Substitutions in an antibody Fv designed against SdhE

The target is the FAD assembly factor SdhE from Gammaproteobacteria incertae sedis.

Target sequence: MVESVLGSDLPPLGQLRWQCRRGMLELDYILIGFLDQHYPELPVEDKHLFVRMLDFEDQLLLDWVMGNVVPSDTNIRRLVGLMQKELKTT

Starting Fv, numbered sequentially along each chain: VH: QVQLVQSGAEVKKPGASVKVSCKASGYTITNLIMNWVRQAPGQGLEWMGWIFPKFGKTNYAQKVQGRVTMTADTSTSTAYMDLRSLRSDDTAVYYCARLVSSSSPNYYDVWGQGTTVTVSS VL: DIVMTQTPLSLSVTPGQPASISCKSSQSLLESGGNTYFYWYLQKPGQPPQLLIYKVSNRYSGVPDRFSGSGSGTDFTLKISRVEAEDVGIYYCMQAEHPPYTFGQGTKVEIK

This is the structural model for those sequences.
């Protein structure tokens, strides 16, 4: 049994990048873009939240980040809002 | 049924501009990347770039960077490709297209019918 | 830019016989699992390209099972187990892993 991710340890960025590749071009752009540009600067609690968020199904993740569905979890809602804001063109 | 219908053929002189439209029906263009691909007479396919309408983001092939602008009007479900400073080697059929990346129900292989742009002096 | 090189550039095939088209990328497209954005398209005369295979080996809906895709890294193959008259056209490979997205030169398939 592999227990390498127990406790407060965050996965290596290479593993996260692999997890962000969902096999949908639109979703990959959103997740990988956020990972590359913003994840390193997140508070540790928000890094763990992002990692947990990647365990959700692709259709739900896409609906959240596109704004079709509002997450019920307040912390996920805040993180999704940040993702939406940071991806928009200035 | 999902369709992409493009504007009609254009004949232009070198140095002019062309704006090709691509109207989607049967789906909403906001949440899906739209690609533009061209094909010169007797030649292969060349990707020009894409637009992600939701975020207003674009990615252009270096060969056309600085001469192309891709836009989308979500209220009319229409994508546009504007190519400026036309040269004779821009003569091609221009396609708008979606790429299938998932088996999800909303991902269809769909290409516009093509728009012939001829650049001649 | 990733160069996609197809071989052969032309095939003349007796109906009912197999055909095989190779596509090689100038850089590895290696990704884990079946998520490599590598495609096979068929363009029939006077038509836009139509999708045959997405992500290396997944047949698009409605594509006959005589078409199969395989490969990884830099080496990819489209196979047609039994060529039929409707399979005539120009076959293109394409990568969408690394912008700019690039196509192979095309392989023209004709019936003898």
């Amino acid at each position: 049994m592999v227990e390498s991710v127990l406790g407060s340890d965050l996965p290596p960025l290479g593993q996260l990048r692999w997890q962000c590749r969902r096999g949908m071009l639109e979703l990959d752009y959103i997740l990988i873009g956020f990972l590359d540009q913003h994840y390193p600067e997140l508070p540790v609690e928000d890094k763990h939240l992002f990692v947990r968020m990647l365990d959700f199904e692709d259709q739900l993740l896409l609906d959240w980040v596109m704004g079709n569905v509002v997450p019920s979890d307040t912390n996920i809602r805040r993180l999704v809002g940040l993702m939406q804001k940071e991806l928009k063109t200035t | 049924q999902v369709q992409l219908v493009q504007s009609g053929a254009e004949v232009k002189k070198p140095g002019a501009s062309v704006k090709v439209s691509c109207k989607a029906s049967g789906y909403t263009i906001t949440n899906l990347i739209m690609n533009w691909v061209r094909q010169a007479p007797g030649q292969g396919l060349e990707w020009m770039g894409w637009i992600f309408p939701k975020f207003g983001k674009t990615n252009y092939a270096q060969k056309v960077q600085g001469r192309v602008t891709m836009t989308a009007d979500t209220s009319t479900s229409t994508a546009y490709m504007d190519l400026r400073s036309l040269r004779s080697d821009d003569t091609a059929v221009y396609y708008c297209a979606r790429l299938v990346s998932s088996s999800s129900p909303n991902y269809y292989d769909v290409w516009g019918q093509g728009t012939t742009v001829t650049v001649s002096s | 830019d990733i160069v996609m090189t197809q071989t052969p550039l032309s095939l003349s095939v007796t109906p009912g016989q197999p055909a095989s088209i190779s596509c090689k990328s100038s850089q590895s497209l290696l990704e884990s699992g079946g998520n490599t954005y590598f495609y096979w398209y068929l363009q029939k005369p006077g038509q836009p390209p139509q999708l045959l295979i997405y992500k290396v080996s997944n047949r698009y809906s409605g594509v006959p099972d005589r078409f199969s895709g395989s490969g990884s890294g830099t080496d990819f193959t489209l196979k047609i187990s039994r060529v039929e008259a409707e399979d005539v056209g120009i076959y293109y490979c394409m990568q969408a892993e690394h912008p700019p997205y690039t196509f192979g030169q095309g392989t023209k398939v004709e019936i003898k």

All structures and outcomes here come from computed predictions of the interface, and none from a binding measurement.

The first mutant, heavy-chain F52H, is predicted to destabilize the complex greatly. In the starting design, this CDR-H2 phenylalanine lies against target Glu26, Tyr29, Ile30 and Met66. Histidine keeps a ring but is more polar, which may suit that largely hydrophobic patch poorly. The mutant cannot be placed reliably on the target, so its contacts are unknown. The starting Fv remains the working design, the reference for the next comparison.

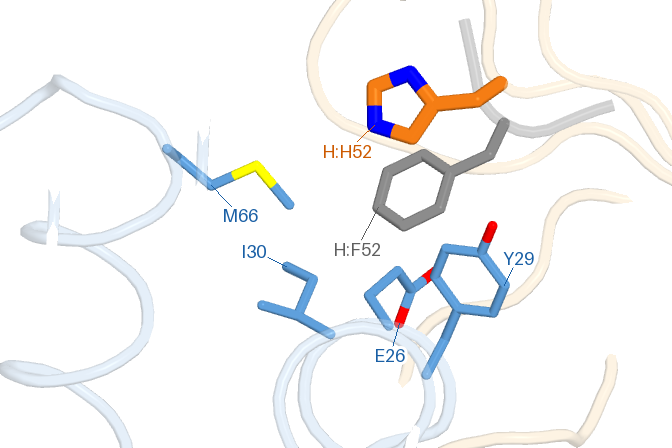
Heavy-chain F52H is laid onto the earlier pose, with the old side chain in gray, the new one in orange, and target Glu26, Tyr29, Ile30 and Met66 in blue. Here and below, any dashes link polar atoms that lie close in one sampled model; the discussion ignores those that don't recur across predictions.

Heavy-chain I33F, in CDR-H1, is predicted to stabilize the complex. Isoleucine contacts target Glu26 and hydrogen-bonds to it through its own backbone. Phenylalanine keeps these interactions and also reaches target Leu25 and Tyr29, although heavy-chain Phe55 loses touch with target Ile30. The larger ring probably covers the nonpolar surface of this helix more fully. I33F joins the working design.

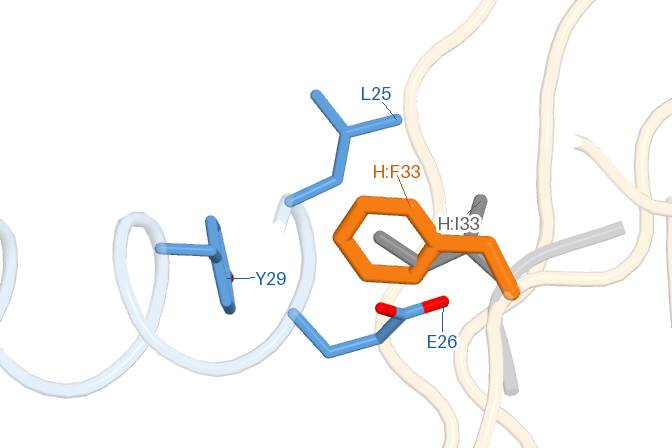
Heavy-chain I33F is shown with target Leu25, Glu26 and Tyr29.

With light-chain Y39A, in CDR-L1, the prediction is a strongly destabilized complex. The tyrosine only grazes target Leu25, yet the alanine mutant has no dependable binding pose. So faint a contact does not explain the result. The ring may support the neighboring binding loops in a way that a methyl group cannot. The working design keeps the tyrosine.

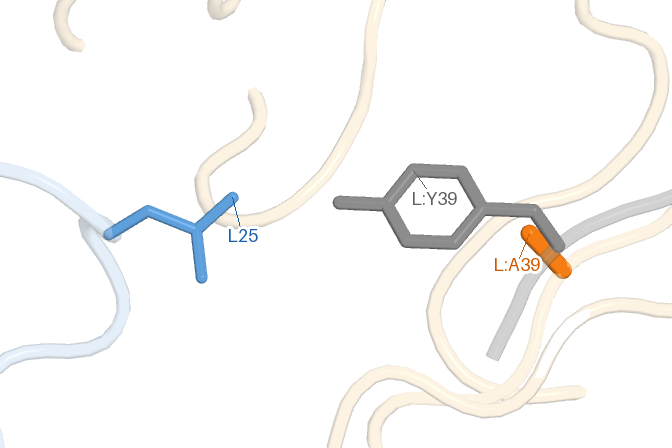
Light-chain Y39A is laid onto the earlier pose beside target Leu25.

The light-chain substitution N35Y, also in CDR-L1, is predicted to stabilize the complex. Asparagine touches target Gly23 and bonds through its backbone to target Arg21. Tyrosine preserves that bond, lies along the target loop of Arg21, Arg22 and Gly23, and hydrogen-bonds to the main chain of those residues. Nearby, the backbone of light-chain Ser32 gains a bond to target Arg21, and light-chain Lys55 settles against target Gly23. A broad ring with a polar tip seems well suited to an exposed loop, since it can cover surface and make hydrogen bonds at once. N35Y is carried forward.

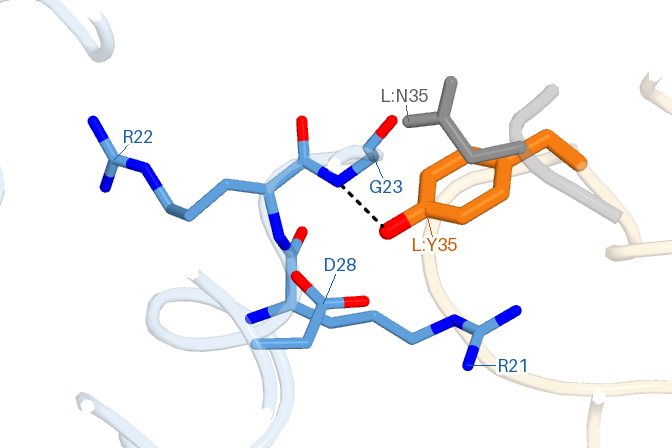
Light-chain N35Y appears with target Arg21, Arg22, Gly23 and Asp28.

Heavy-chain L32H and F52L, made together, are predicted to stabilize the complex. At position 32 in CDR-H1, histidine only brushes target Glu26, where leucine rested against it. At position 52, leucine keeps the contact with target Met66 but gives up Glu26, Tyr29 and Ile30. The gains lie elsewhere: heavy-chain Phe55 reaches target Gln84, heavy-chain Lys57 meets target Tyr29, and light-chain Tyr35 bonds to target Asp28 while losing its bond to the Arg21 main chain.

The Fv may be seating itself differently, with leucine preserving a nonpolar character at position 52 that histidine did not. Neither substitution can be credited alone, and both enter the working design.

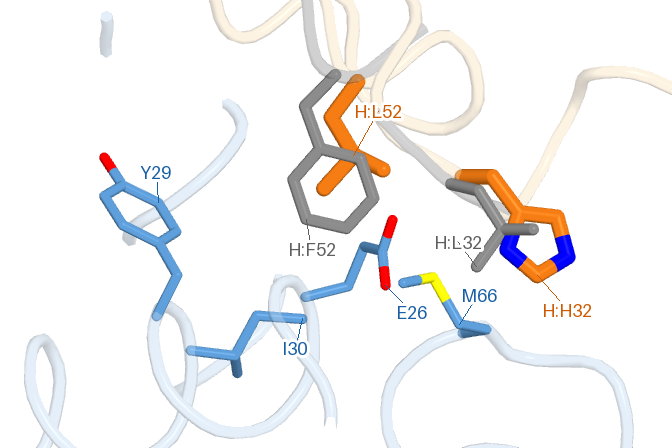
Heavy-chain F52L and L32H are shown with target Glu26, Tyr29, Ile30 and Met66.

Heavy-chain L99V leaves the predicted stability of the complex about the same. This CDR-H3 leucine sits against target Leu25, which the shorter valine scarcely reaches. The loss may matter little because heavy-chain Phe33 and Ser101 and light-chain Tyr37 also cover that target residue. The substitution is not retained.

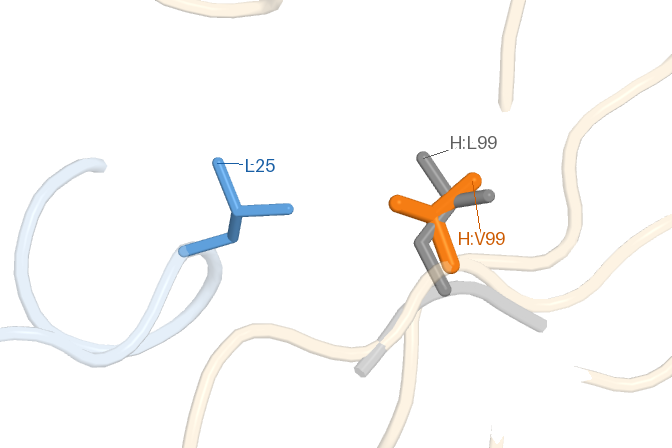
Heavy-chain L99V is drawn next to target Leu25.

For heavy-chain H32T, no appreciable change in stability is predicted. Threonine makes fuller contact with target Glu26 than histidine does, but closer contact from this position apparently adds little. Histidine stays in the working design.

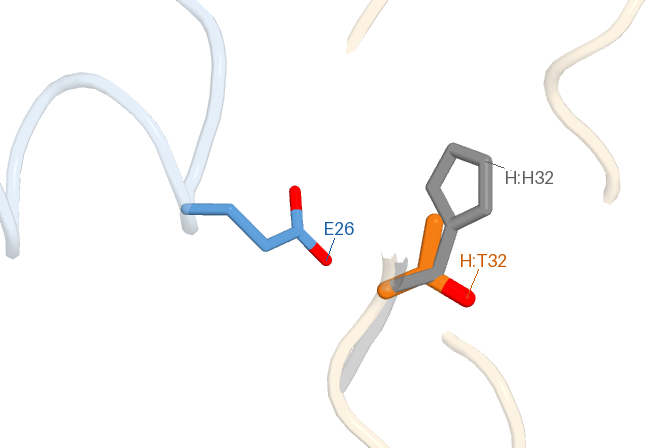
Heavy-chain H32T is shown beside target Glu26.

Heavy-chain S102D, in CDR-H3, is predicted to be roughly neutral for the complex. Serine and aspartate both lie against target Met24. The added negative charge finds no salt-bridge partner, which may be why it brings no benefit. The working design keeps serine.

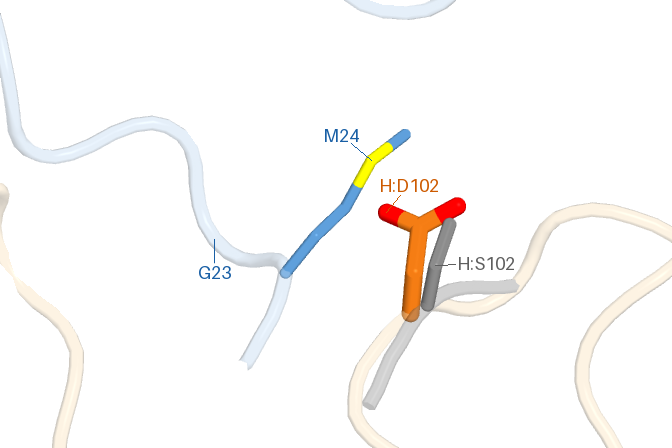
Heavy-chain S102D appears with target Gly23 and Met24.

The light-chain G34R mutant is expected to form a complex about as stable as that of the working design. Glycine at this CDR-L1 position makes only glancing contact with target Trp18, and arginine does no more despite its length. The new side chain probably stays mostly in solvent. It is not carried forward.

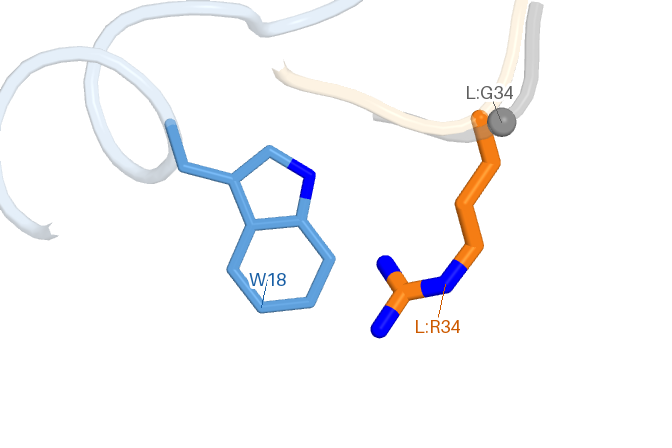
Light-chain G34R is shown near target Trp18.

Combining heavy-chain H32A and S102Y has little net effect on predicted stability. Alanine skims target Glu26 as histidine does, and tyrosine takes over serine's contact with target Met24. Heavy-chain Asn31 and Lys54 both cease to rest against target Met66. The substitutions may each be neutral or may offset one another, and neither is kept.

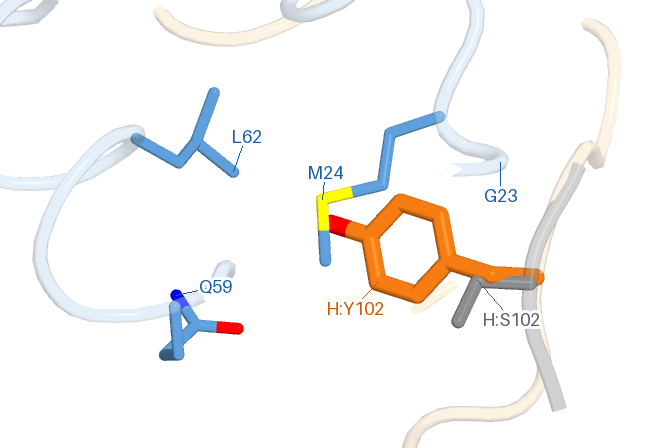
Heavy-chain S102Y is drawn with target Gly23, Met24, Gln59 and Leu62.

Heavy-chain Y107Q is predicted neither to stabilize nor to destabilize the complex appreciably. The CDR-H3 tyrosine touches target Met24, whereas glutamine makes no lasting contact with the target. The ring seems dispensable, perhaps because heavy-chain Ser101 and Ser102 still meet the same methionine. The working design is unchanged.

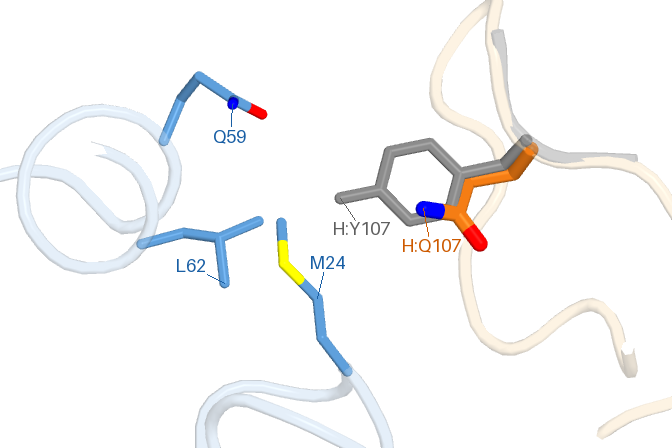
Heavy-chain Y107Q is shown with target Met24, Gln59 and Leu62.

With light-chain Y37H, in CDR-L1, predicted stability stays about level. Tyrosine contacts target Gly23, Leu25 and Asp28, and hydrogen-bonds to Asp28 and to the main chain of Met24 and Leu25. Histidine loses the main-chain bonds but still touches Gly23 and Leu25 and bonds to Asp28. Meanwhile, heavy-chain Leu52 gains target Leu87 and heavy-chain Lys57 loses target Tyr29. A smaller hydrogen-bonding ring appears to be enough here, but it offers no advantage and tyrosine stays.

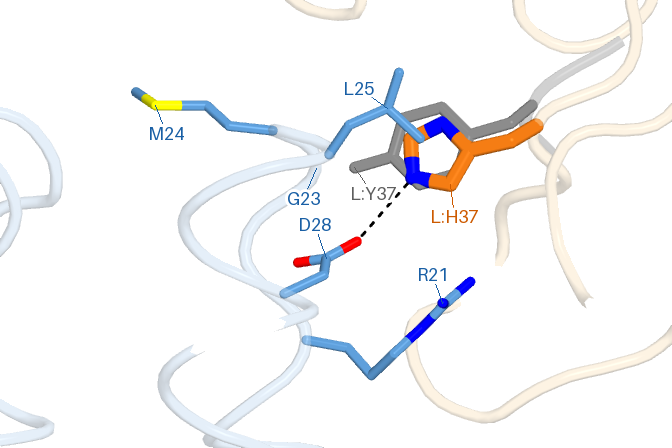
Light-chain Y37H appears among target Arg21, Gly23, Met24, Leu25 and Asp28.

Heavy-chain F55T is predicted to destabilize the complex severely. This CDR-H2 phenylalanine spans target Met66, Gln84, Leu87 and Lys88. Threonine reaches only Leu87, touching it and bonding to its backbone, and heavy-chain Leu52 also comes against that residue. The new hydrogen bond probably cannot repay the loss of the broad surface buried by the ring. Phenylalanine is retained.

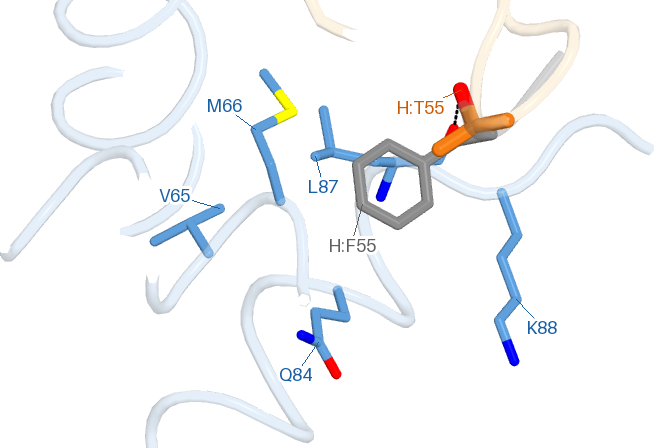
Heavy-chain F55T is shown with target Val65, Met66, Gln84, Leu87 and Lys88.

Pairing heavy-chain F33L with light-chain Y35N gives a large predicted destabilization of the complex. Leucine keeps the contact and backbone bond with target Glu26 but no longer reaches Leu25 or Tyr29. Asparagine keeps only its backbone bond to target Arg21 and its contact with Gly23. Light-chain Glu31 and Ser32 also lose interactions with target Arg21. Both substitutions remove rings that were favored when introduced singly, so both plausibly contribute, though their shares cannot be separated. The working design takes neither.

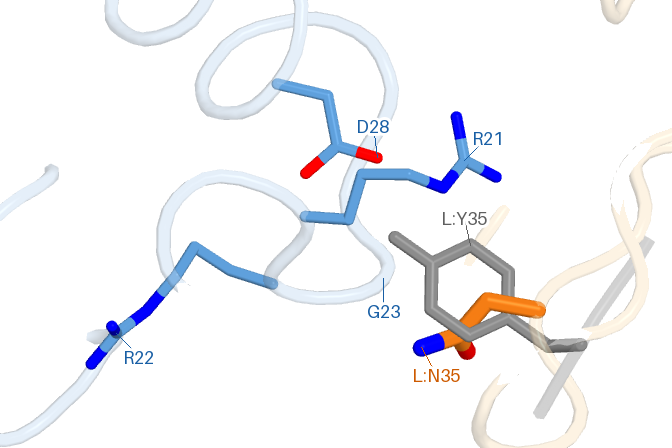
Light-chain Y35N is drawn with target Arg21, Arg22, Gly23 and Asp28.

Heavy-chain F33R is predicted to destabilize the complex greatly. Like phenylalanine, arginine reaches target Leu25, Glu26 and Tyr29 and keeps the backbone bond to Glu26, although heavy-chain Lys57 loses target Tyr29. The contacts alone hardly explain so large an effect. A likely cause is the cost of burying a charged group against nonpolar surface, with no salt bridge to target Glu26 in return. Phenylalanine stays.

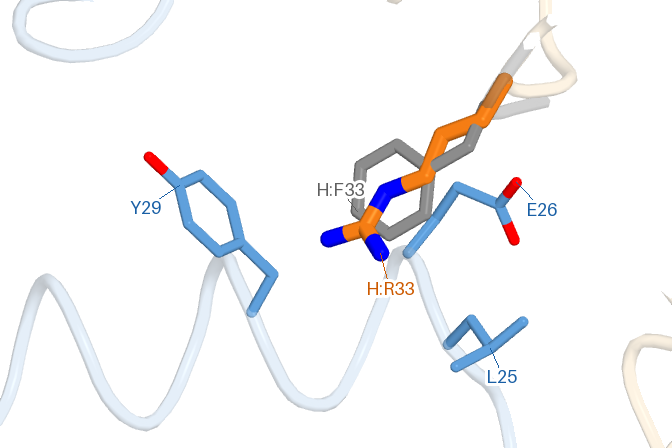
Heavy-chain F33R is shown against target Leu25, Glu26 and Tyr29.

The light-chain Y37R substitution is predicted to destabilize the complex. Arginine still touches target Leu25 and forms a salt bridge with Asp28, but it lacks tyrosine's main-chain bonds and Gly23 contact, and it brings positive charge close to target Arg21. Light-chain Tyr35 also loses a hydrogen bond to target Arg21 and its hold on Arg22. Since histidine gives up the same main-chain bonds without penalty, charge repulsion and the disturbed neighbor are the likelier causes. The substitution is dropped.

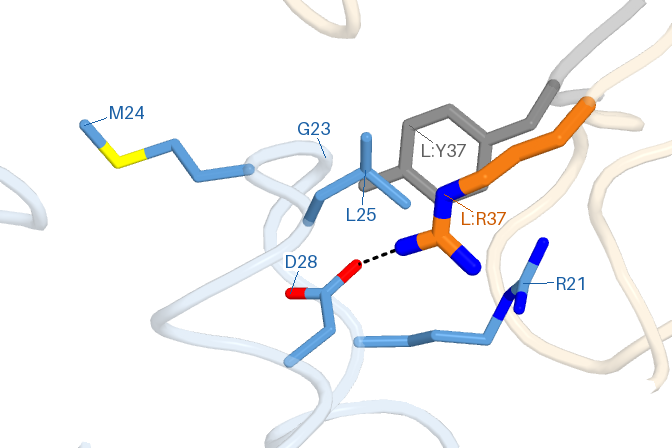
Light-chain Y37R appears with target Arg21, Gly23, Met24, Leu25 and Asp28.

Together, heavy-chain N31Y and light-chain Y35E are predicted to destabilize the complex. In CDR-H1, the new tyrosine keeps asparagine's contact with target Met66 and also touches and bonds to Asn68. In CDR-L1, glutamate retains only the backbone bond to target Arg21 out of tyrosine's whole network. Light-chain Gly33 and Tyr37 pick up interactions with target Arg21, but light-chain Ser32 loses target Trp18 and Arg21, and Tyr37 of the same chain loses its bond to the target Leu25 backbone. The light-chain losses probably outweigh any heavy-chain gain, although N31Y is not tested alone. Neither is kept.

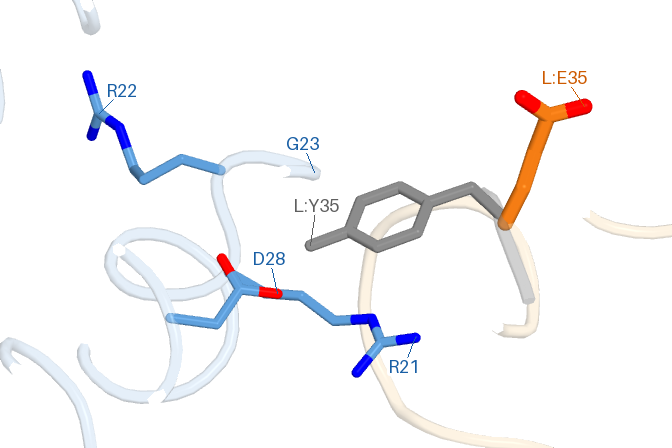
Light-chain Y35E is shown with target Arg21, Arg22, Gly23 and Asp28.

Heavy-chain S102N makes essentially no difference to predicted stability. Asparagine rests against target Met24 just as serine, aspartate and tyrosine do, suggesting that this contact asks little of the side chain. Serine remains.

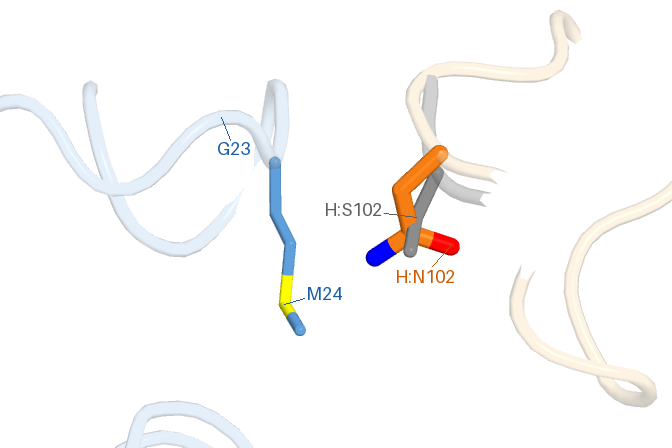
Heavy-chain S102N is drawn beside target Gly23 and Met24.

The best design overall carries heavy-chain L32H, I33F and F52L with light-chain N35Y. It is predicted to form a far more stable complex than the starting Fv, and its interface is modelled with confidence.

Final Fv: VH: QVQLVQSGAEVKKPGASVKVSCKASGYTITNHFMNWVRQAPGQGLEWMGWILPKFGKTNYAQKVQGRVTMTADTSTSTAYMDLRSLRSDDTAVYYCARLVSSSSPNYYDVWGQGTTVTVSS VL: DIVMTQTPLSLSVTPGQPASISCKSSQSLLESGGYTYFYWYLQKPGQPPQLLIYKVSNRYSGVPDRFSGSGSGTDFTLKISRVEAEDVGIYYCMQAEHPPYTFGQGTKVEIK

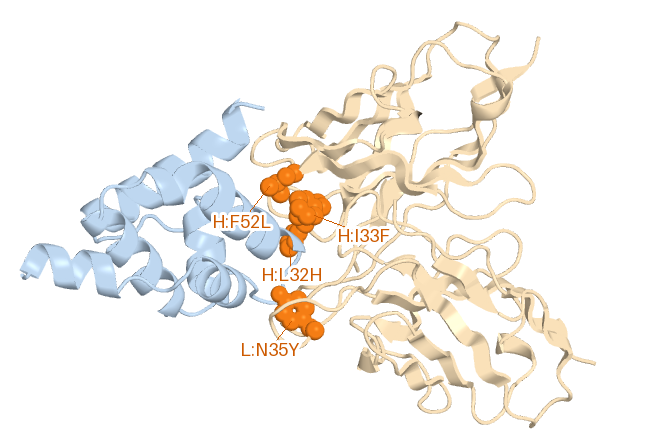
The whole final complex is shown with the target in pale blue, the Fv in pale orange, and the side chains that differ from the start as orange spheres.

Against SdhE, the predictions favor aromatic side chains spread across the site. Heavy-chain Phe33 covers target Leu25, Glu26 and Tyr29, and heavy-chain Phe55 bridges target Met66 and the helix bearing Gln84, Leu87 and Lys88. Light-chain Tyr35 supplies both a ring and hydrogen bonds along the target loop from Arg21 to Gly23. Light-chain position 37 suits a ring that can bond to target Asp28, either tyrosine or histidine, and light-chain Tyr39 is worth keeping despite its faint contact. Heavy-chain position 52 appears to prefer a nonpolar residue, with leucine favored in combination with heavy-chain His32.

The predictions argue against arginine at heavy-chain position 33 or light-chain position 37, histidine at heavy-chain position 52, and trading the key rings for small or charged side chains, even where a new hydrogen bond or salt bridge appears. Heavy-chain positions 32, 99, 102 and 107 and light-chain position 34 tolerate the single substitutions tried there, with no predicted gain.